Engineer: How does a nanobody grip a site that mixes a bulky tryptophan and small hydrophobic residues with an aspartate and exposed backbone? The target is a Streptomyces thioredoxin.

Target: MALLTVTDVSFDTEVLHASGPVALLFWAEWAGAAKLVRAHLETVSDEYADRLTPAVLDIDQNPGTLPRYEETAIPVLMFFRDGAVAGKRVGAQSEGQIREFLDSLL

Starting nanobody: EVQLVESGGGLVQAGGSLRLSCAASGSTLRTILARWYRQAPGKQRELVASIDSGGEATYVDSVKGRFTISRDNAENTLYLQMNSLKPEDTAVYYCWDGRNGADNLIYWGQGTQVTVSS

Structure prediction before any mutation:
Amino acid sequence: MALLTVTDVSFDTEVLHASGPVALLFWAEWAGAAKLVRAHLETVSDEYADRLTPAVLDIDQNPGTLPRYEETAIPVLMFFRDGAVAGKRVGAQSEGQIREFLDSLL
Amino acid sequence: EVQLVESGGGLVQAGGSLRLSCAASGSTLRTILARWYRQAPGKQRELVASIDSGGEATYVDSVKGRFTISRDNAENTLYLQMNSLKPEDTAVYYCWDGRNGADNLIYWGQGTQVTVSS
Repeated sequence: MALLTVTDVSFDTEVLHASGPVALLFWAEWAGAAKLVRAHLETVSDEYADRLTPAVLDIDQNPGTLPRYEETAIPVLMFFRDGAVAGKRVGAQSEGQIREFLDSLL
Repeated sequence: EVQLVESGGGLVQAGGSLRLSCAASGSTLRTILARWYRQAPGKQRELVASIDSGGEATYVDSVKGRFTISRDNAENTLYLQMNSLKPEDTAVYYCWDGRNGADNLIYWGQGTQVTVSS
């Protein structure tokens, strides 16, 4: 149910060195599309709880992580496996689009 | 494509002042927020000041009353006036611009060094 909160300090440990896949959403309170995708990820996350860790990172308070991946847009949903980005979705996503994205990578 | 270029950094004695500038190229007419962040050696990057499209400014507590963020829309330039500088203000200062659209876009400058000696 609750999404894992990732910070600039915890990113390497909680995402790059995680034992399983992590679906990490980069979002901010001022970005309407990002808030919608966060809500959609919260809704679908229980379906995936035993196969991946759903997570969020607030780019306003944690500005150091997204630039490592050269992304200039939010929302960005990144799928991490074994310390590497296996896939990403940029922009608004429906619940169905999130399911399709996660299913394609699991 | 938007590029942000900071200037005005340098070495200054404690109690002194500096004015940072951030010139934007390309379009920023849809900017939601403009901000200054800073990163001291060995520390995480932190928000310093923010100004919205209506001119409302906010600041982290450690700089309130000493720093002033402002924007000149005609010159497409963001400023940070830094007064009463302290050694703990030493950092690389980054300009940041958040632009609304179908995908909300974020742009960073490359940073300018500010060093405050005691």

Analyst: It must cover the nonpolar surface while satisfying the polar groups. Numbering each chain sequentially, binder I32, L33, W96, N104 and I106 surround target W30, and binder R35 forms a salt bridge with target D60. In CDR3, positions 104 and 106 make backbone hydrogen bonds with target I74 and T72. All structures and outcomes here are computed predictions, not measurements.

Engineer: Does L33I with N104Y hurt or help binding?

Analyst: Neither, by prediction, so the start remains the incumbent. Binder Y104 adds contact with target A33 and I74 and a hydrogen bond to target G32's backbone, while binder I33 still meets target W30. The added contacts bring no evident net gain.

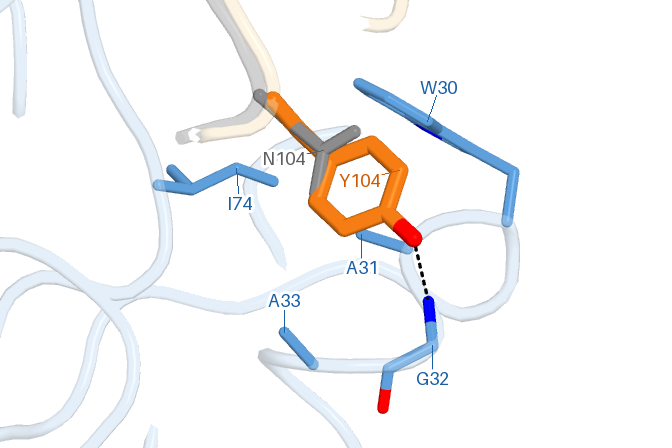
N104Y beside target W30, G32 and I74, with the old side chain gray, the new orange and the target blue. The close-ups each come from a single predicted structure, whose polar contacts are dashed; the text follows the consensus of the predictions, so the two can differ.

Engineer: Should I expect G98A with N104Y to change binding?

Analyst: Yes, for the better in the model, and both carry forward. The tyrosine makes the same contacts, and binder A98 rests against target W30, which glycine only grazed. That methyl may fill a gap, though neither substitution appears alone. Binder Q44 loses target D8, and binder I106 loses target I74.

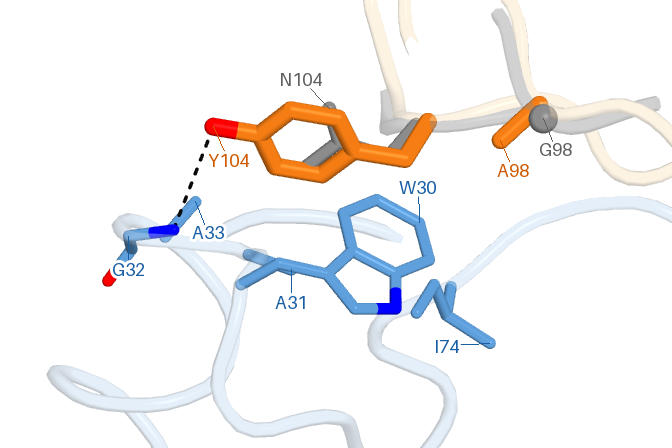
N104Y and G98A with target W30, G32 and I74.

Engineer: Would a design with L33G, D103L and Y104F bind less well than the incumbent?

Analyst: Yes, far less well by prediction, with no reliable placement. Glycine removes a side chain from target W30, and phenylalanine lacks tyrosine's hydroxyl; either might contribute.

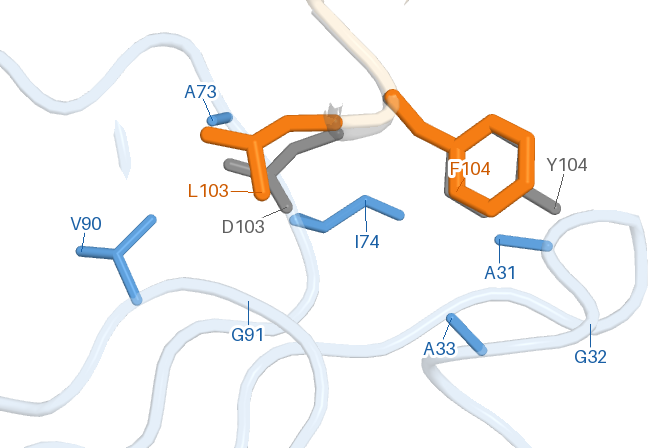
Y104F and D103L near target G32, A73 and I74.

Engineer: If I introduce L33Q, D103S and Y104W, does binding go down?

Analyst: Predicted binding drops sharply, and the docking is uncertain. Polar glutamine may suit target W30 poorly, or tryptophan may crowd the tyrosine's place.

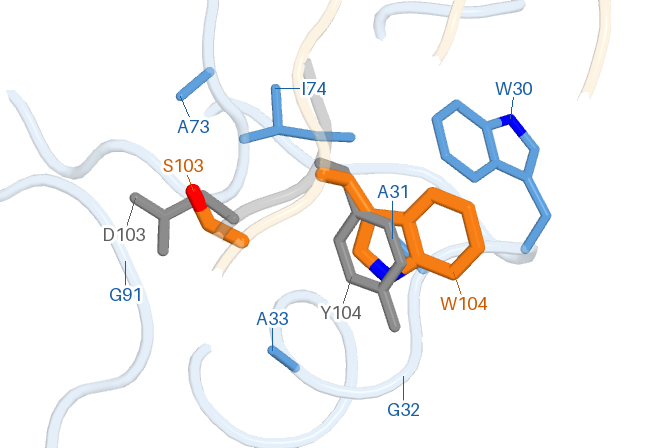
Y104W and D103S near target W30, A73 and I74.

Engineer: Which way does binding move with Y104F and I106A?

Analyst: Steeply downward in the model, which finds no convincing complex. Alanine probably cannot reach target W30 and I59 as isoleucine does, but the hydroxyl at binder 104 is also gone.

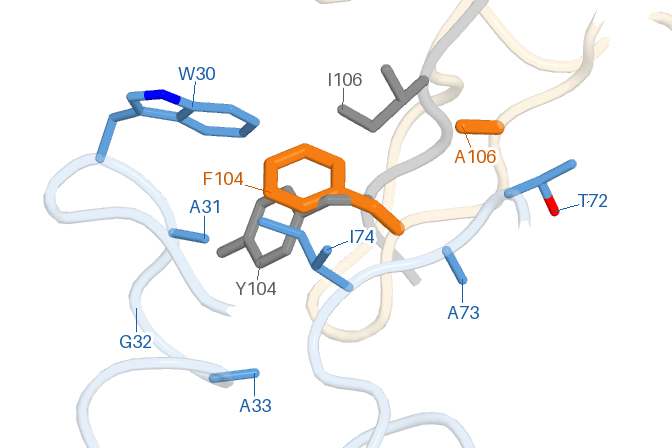
Y104F and I106A near target W30, T72 and I74.

Engineer: After I32P and R35K, is binding reduced?

Analyst: Yes, greatly by prediction, with no dependable binding mode. Proline may distort CDR1 beside target W30, and the shorter lysine may pair less well with target D60.

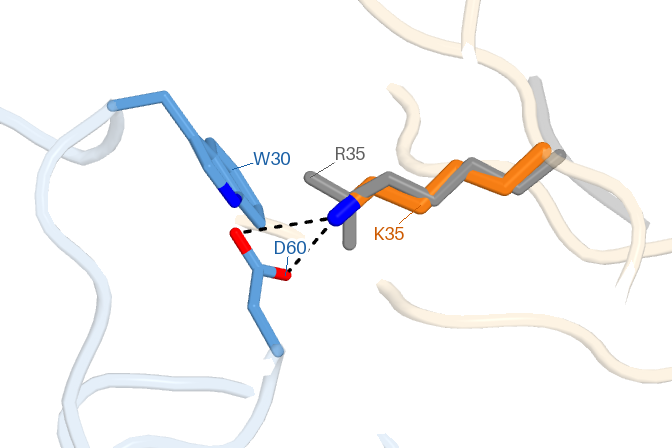
R35K with target W30 and D60.

Engineer: Do T31I, D103N and I106L hurt or help?

Analyst: They help predicted binding greatly, and all three join the incumbent. Binder L106 trades target I59 for T72 and I74, keeping target W30 and its backbone bond. Binder N103 still only skims the target, and binder I31 makes no lasting contact. Leucine's shape may fit better, though losing the charge at 103 or altering CDR1 could also matter.

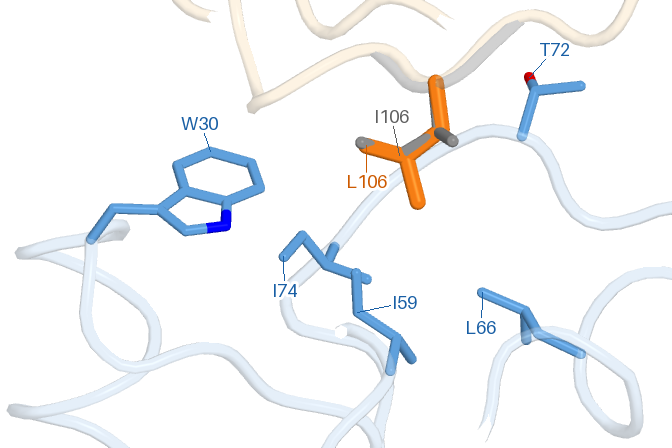
I106L among target W30, I59, T72 and I74.

Engineer: Should L33I with N100L leave binding intact?

Analyst: Intact, by prediction, and the incumbent stays. Binder I33 keeps contact with target W30, although binder I32 loses it. Position 100 has no steady partner before or after.

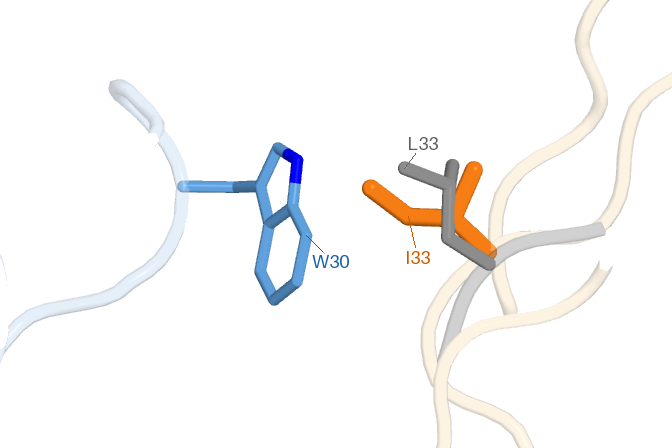
L33I beside target W30.

Engineer: Would Y104M, L105I and L106M weaken binding?

Analyst: Yes, heavily in the model. Binder M104 loses target A33, the packing against target I74 and the G32 hydrogen bond, while binder I105 only brushes target A73. Binder M106 keeps broad contact, but binder R35 and Y37 lose contacts with target D60, suggesting a wider shift.

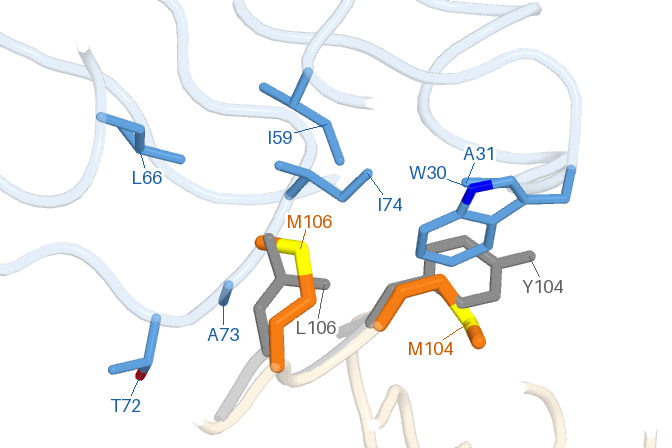
Y104M and L106M with target W30, I59 and I74.

Engineer: If I introduce I32K and Y104L, does binding fall?

Analyst: Yes, a large fall is predicted. Binder K32 still meets target W30, but leucine loses the same contacts at 104 as methionine. Binder L106 leaves target W30, and contacts with target D60 thin again.

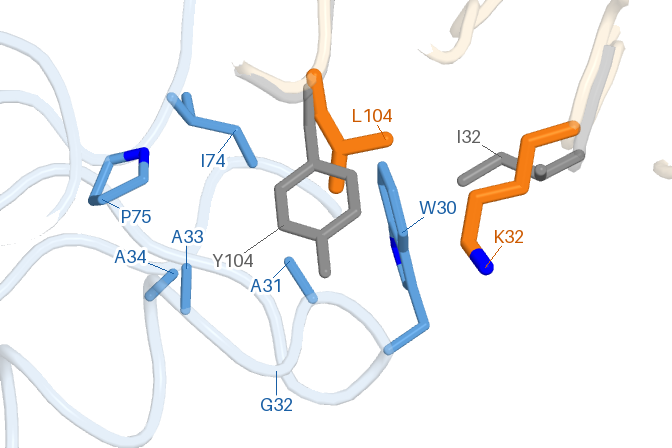
Y104L and I32K near target W30, G32 and I74.

Engineer: What is the direction for L33V with N103V?

Analyst: Downward: modelled binding deteriorates. Binder V103 takes over target A73 from binder L105, and binder V33 still touches target W30. Binder Y104 even gains a hydrogen bond to target A33's backbone, so the contacts don't readily explain the loss.

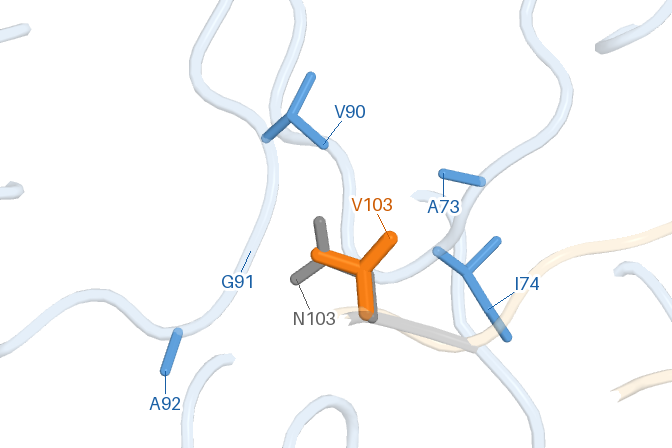
N103V near target A73, I74 and V90.

Engineer: After A34L and N100L, does binding go down?

Analyst: No, it is predicted to rise, and both substitutions are kept. Neither position holds a steady target contact before or after. An effect on the binder's loop shape is possible, but the contacts give no explanation.

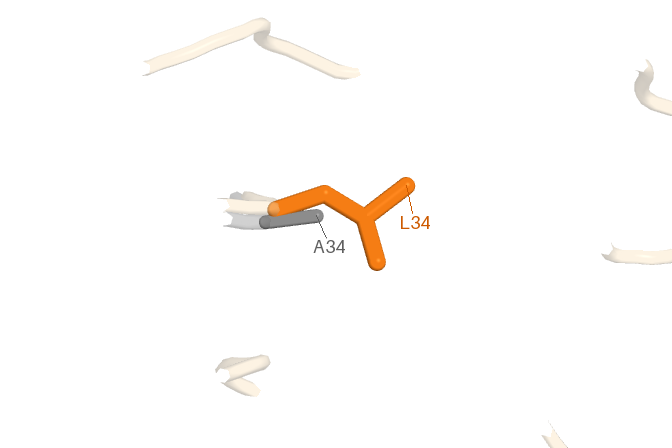
A34L, with no target residue close enough to draw.

Engineer: Do L33P, A98P and L105V help or hurt?

Analyst: They hurt badly by prediction, leaving the complex unresolved. Both prolines replace residues touching target W30 and may bend their loops, while valine shortens the side chain facing target A73.

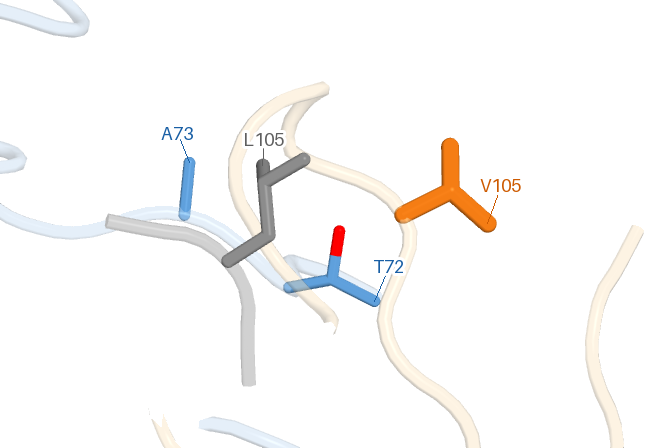
L105V laid onto the earlier design's pose, beside target T72 and A73.

Engineer: Should I expect Y104A with L105P to change binding?

Analyst: Yes, much for the worse in the model, with no trustworthy arrangement. Alanine removes the aromatic ring, and proline may disturb the stretch of backbone that pairs with target T72 and I74.

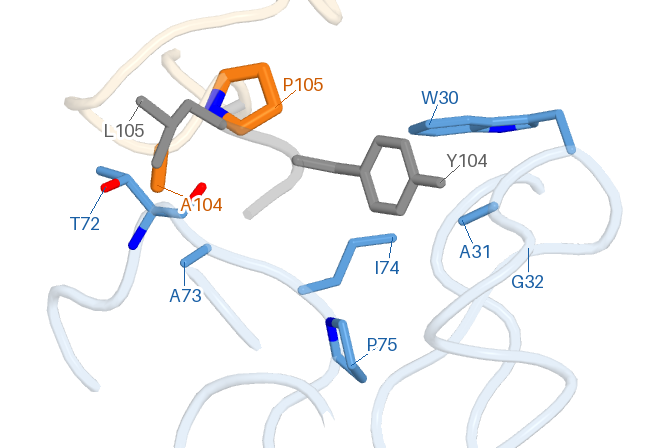
Y104A and L105P laid onto the earlier pose, near target W30, A73 and I74.

Engineer: Would a design with R35Y and L106S bind less well?

Analyst: Yes, far less well by prediction, and its placement is uncertain. Tyrosine cannot form the salt bridge with target D60, and serine is probably too small and polar beside target W30, I59 and I74.

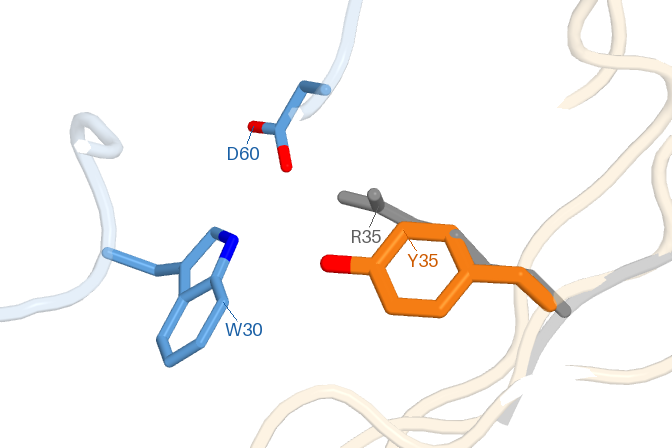
R35Y laid onto the earlier pose, with target W30 and D60.

Engineer: If I introduce N103S and Y104I, does binding drop?

Analyst: Yes, computed binding drops. Binder S103 stays peripheral, while binder I104 loses target A31 and the G32 hydrogen bond, and binder L106 loses target W30. Removing tyrosine seems the likelier cause.

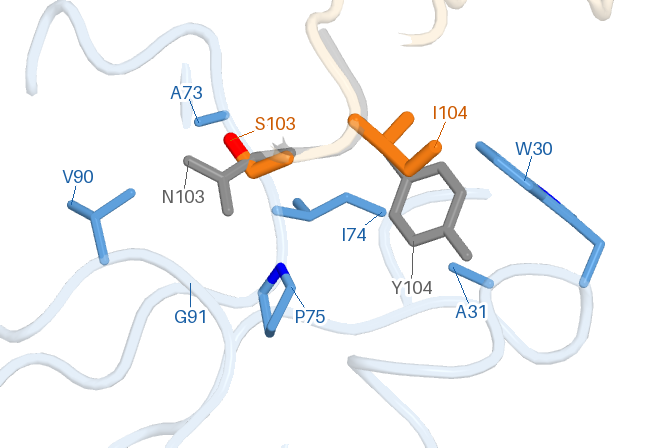
Y104I and N103S near target W30, A31 and I74.

Engineer: Which way do L33I and L106F move binding?

Analyst: Far downward, by prediction. Binder F106 reaches target L66 and A73 but gives up W30 and I74, and binder Y104 no longer packs against target I74. Binder I33 keeps target W30 and also appears in the neutral designs, so an oversized ring is the main suspect.

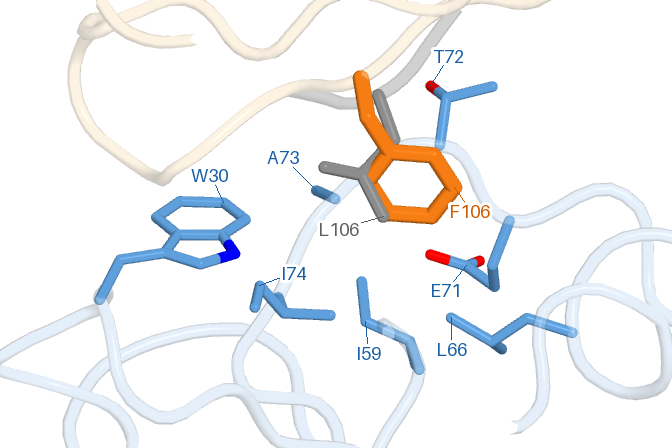
L106F among target W30, I59, L66 and I74.

Engineer: After R35Q and L106M, is binding lower?

Analyst: Yes, much lower in the model, with no settled orientation. Glutamine removes the charge facing target D60, and flexible methionine may fit less snugly than leucine. Their effects cannot be separated.

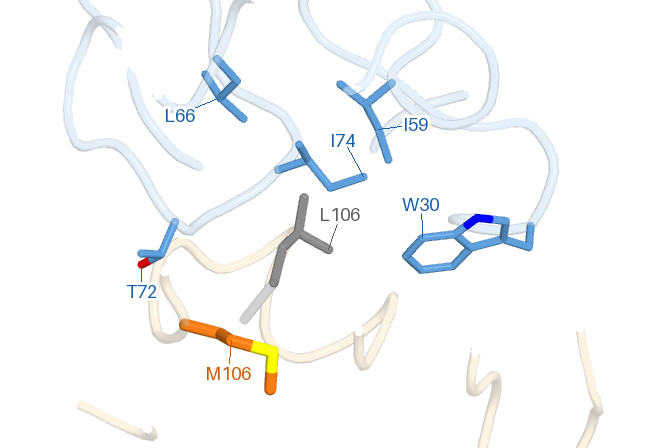
L106M laid onto the earlier pose, among target W30, I59 and I74.

Engineer: Which design is best overall?

Analyst: The incumbent carrying T31I, A34L, G98A, N100L, D103N, N104Y and I106L. It is predicted to bind far better than the start, with a confidently modelled interface.

Final sequence: EVQLVESGGGLVQAGGSLRLSCAASGSTLRIILLRWYRQAPGKQRELVASIDSGGEATYVDSVKGRFTISRDNAENTLYLQMNSLKPEDTAVYYCWDARLGANYLLYWGQGTQVTVSS

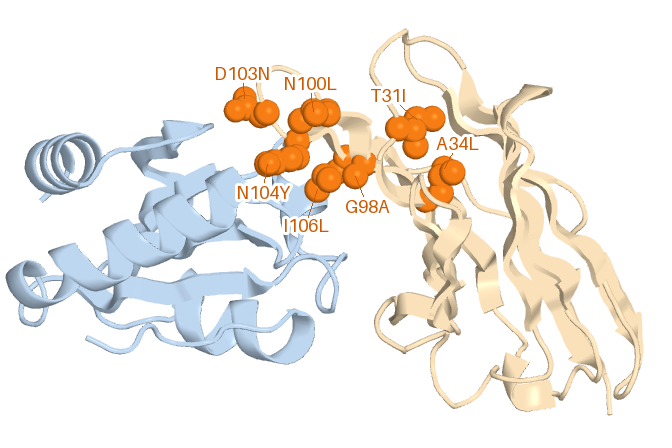
The final complex, with the target pale blue, the binder pale orange and the substituted side chains as orange spheres.

Engineer: What does this target want from a binder?

Analyst: The predictions favor a nonpolar collar around target W30, built from binder I32, L33, W96, A98, Y104 and L106. They prefer tyrosine at 104, offering a ring and a hydrogen bond to target G32, and leucine at 106, with both backbones paired to the target and binder L105 against target A73. They also favor keeping binder R35 opposite target D60, supported by framework Y37, R45 and W108 around target P63.

Isoleucine appears tolerated at binder 33. Designs fare worse when they replace R35 or Y104, put proline at contacting loop positions, or give 106 a small residue, methionine or phenylalanine. Because every design combines substitutions, these preferences remain inferences.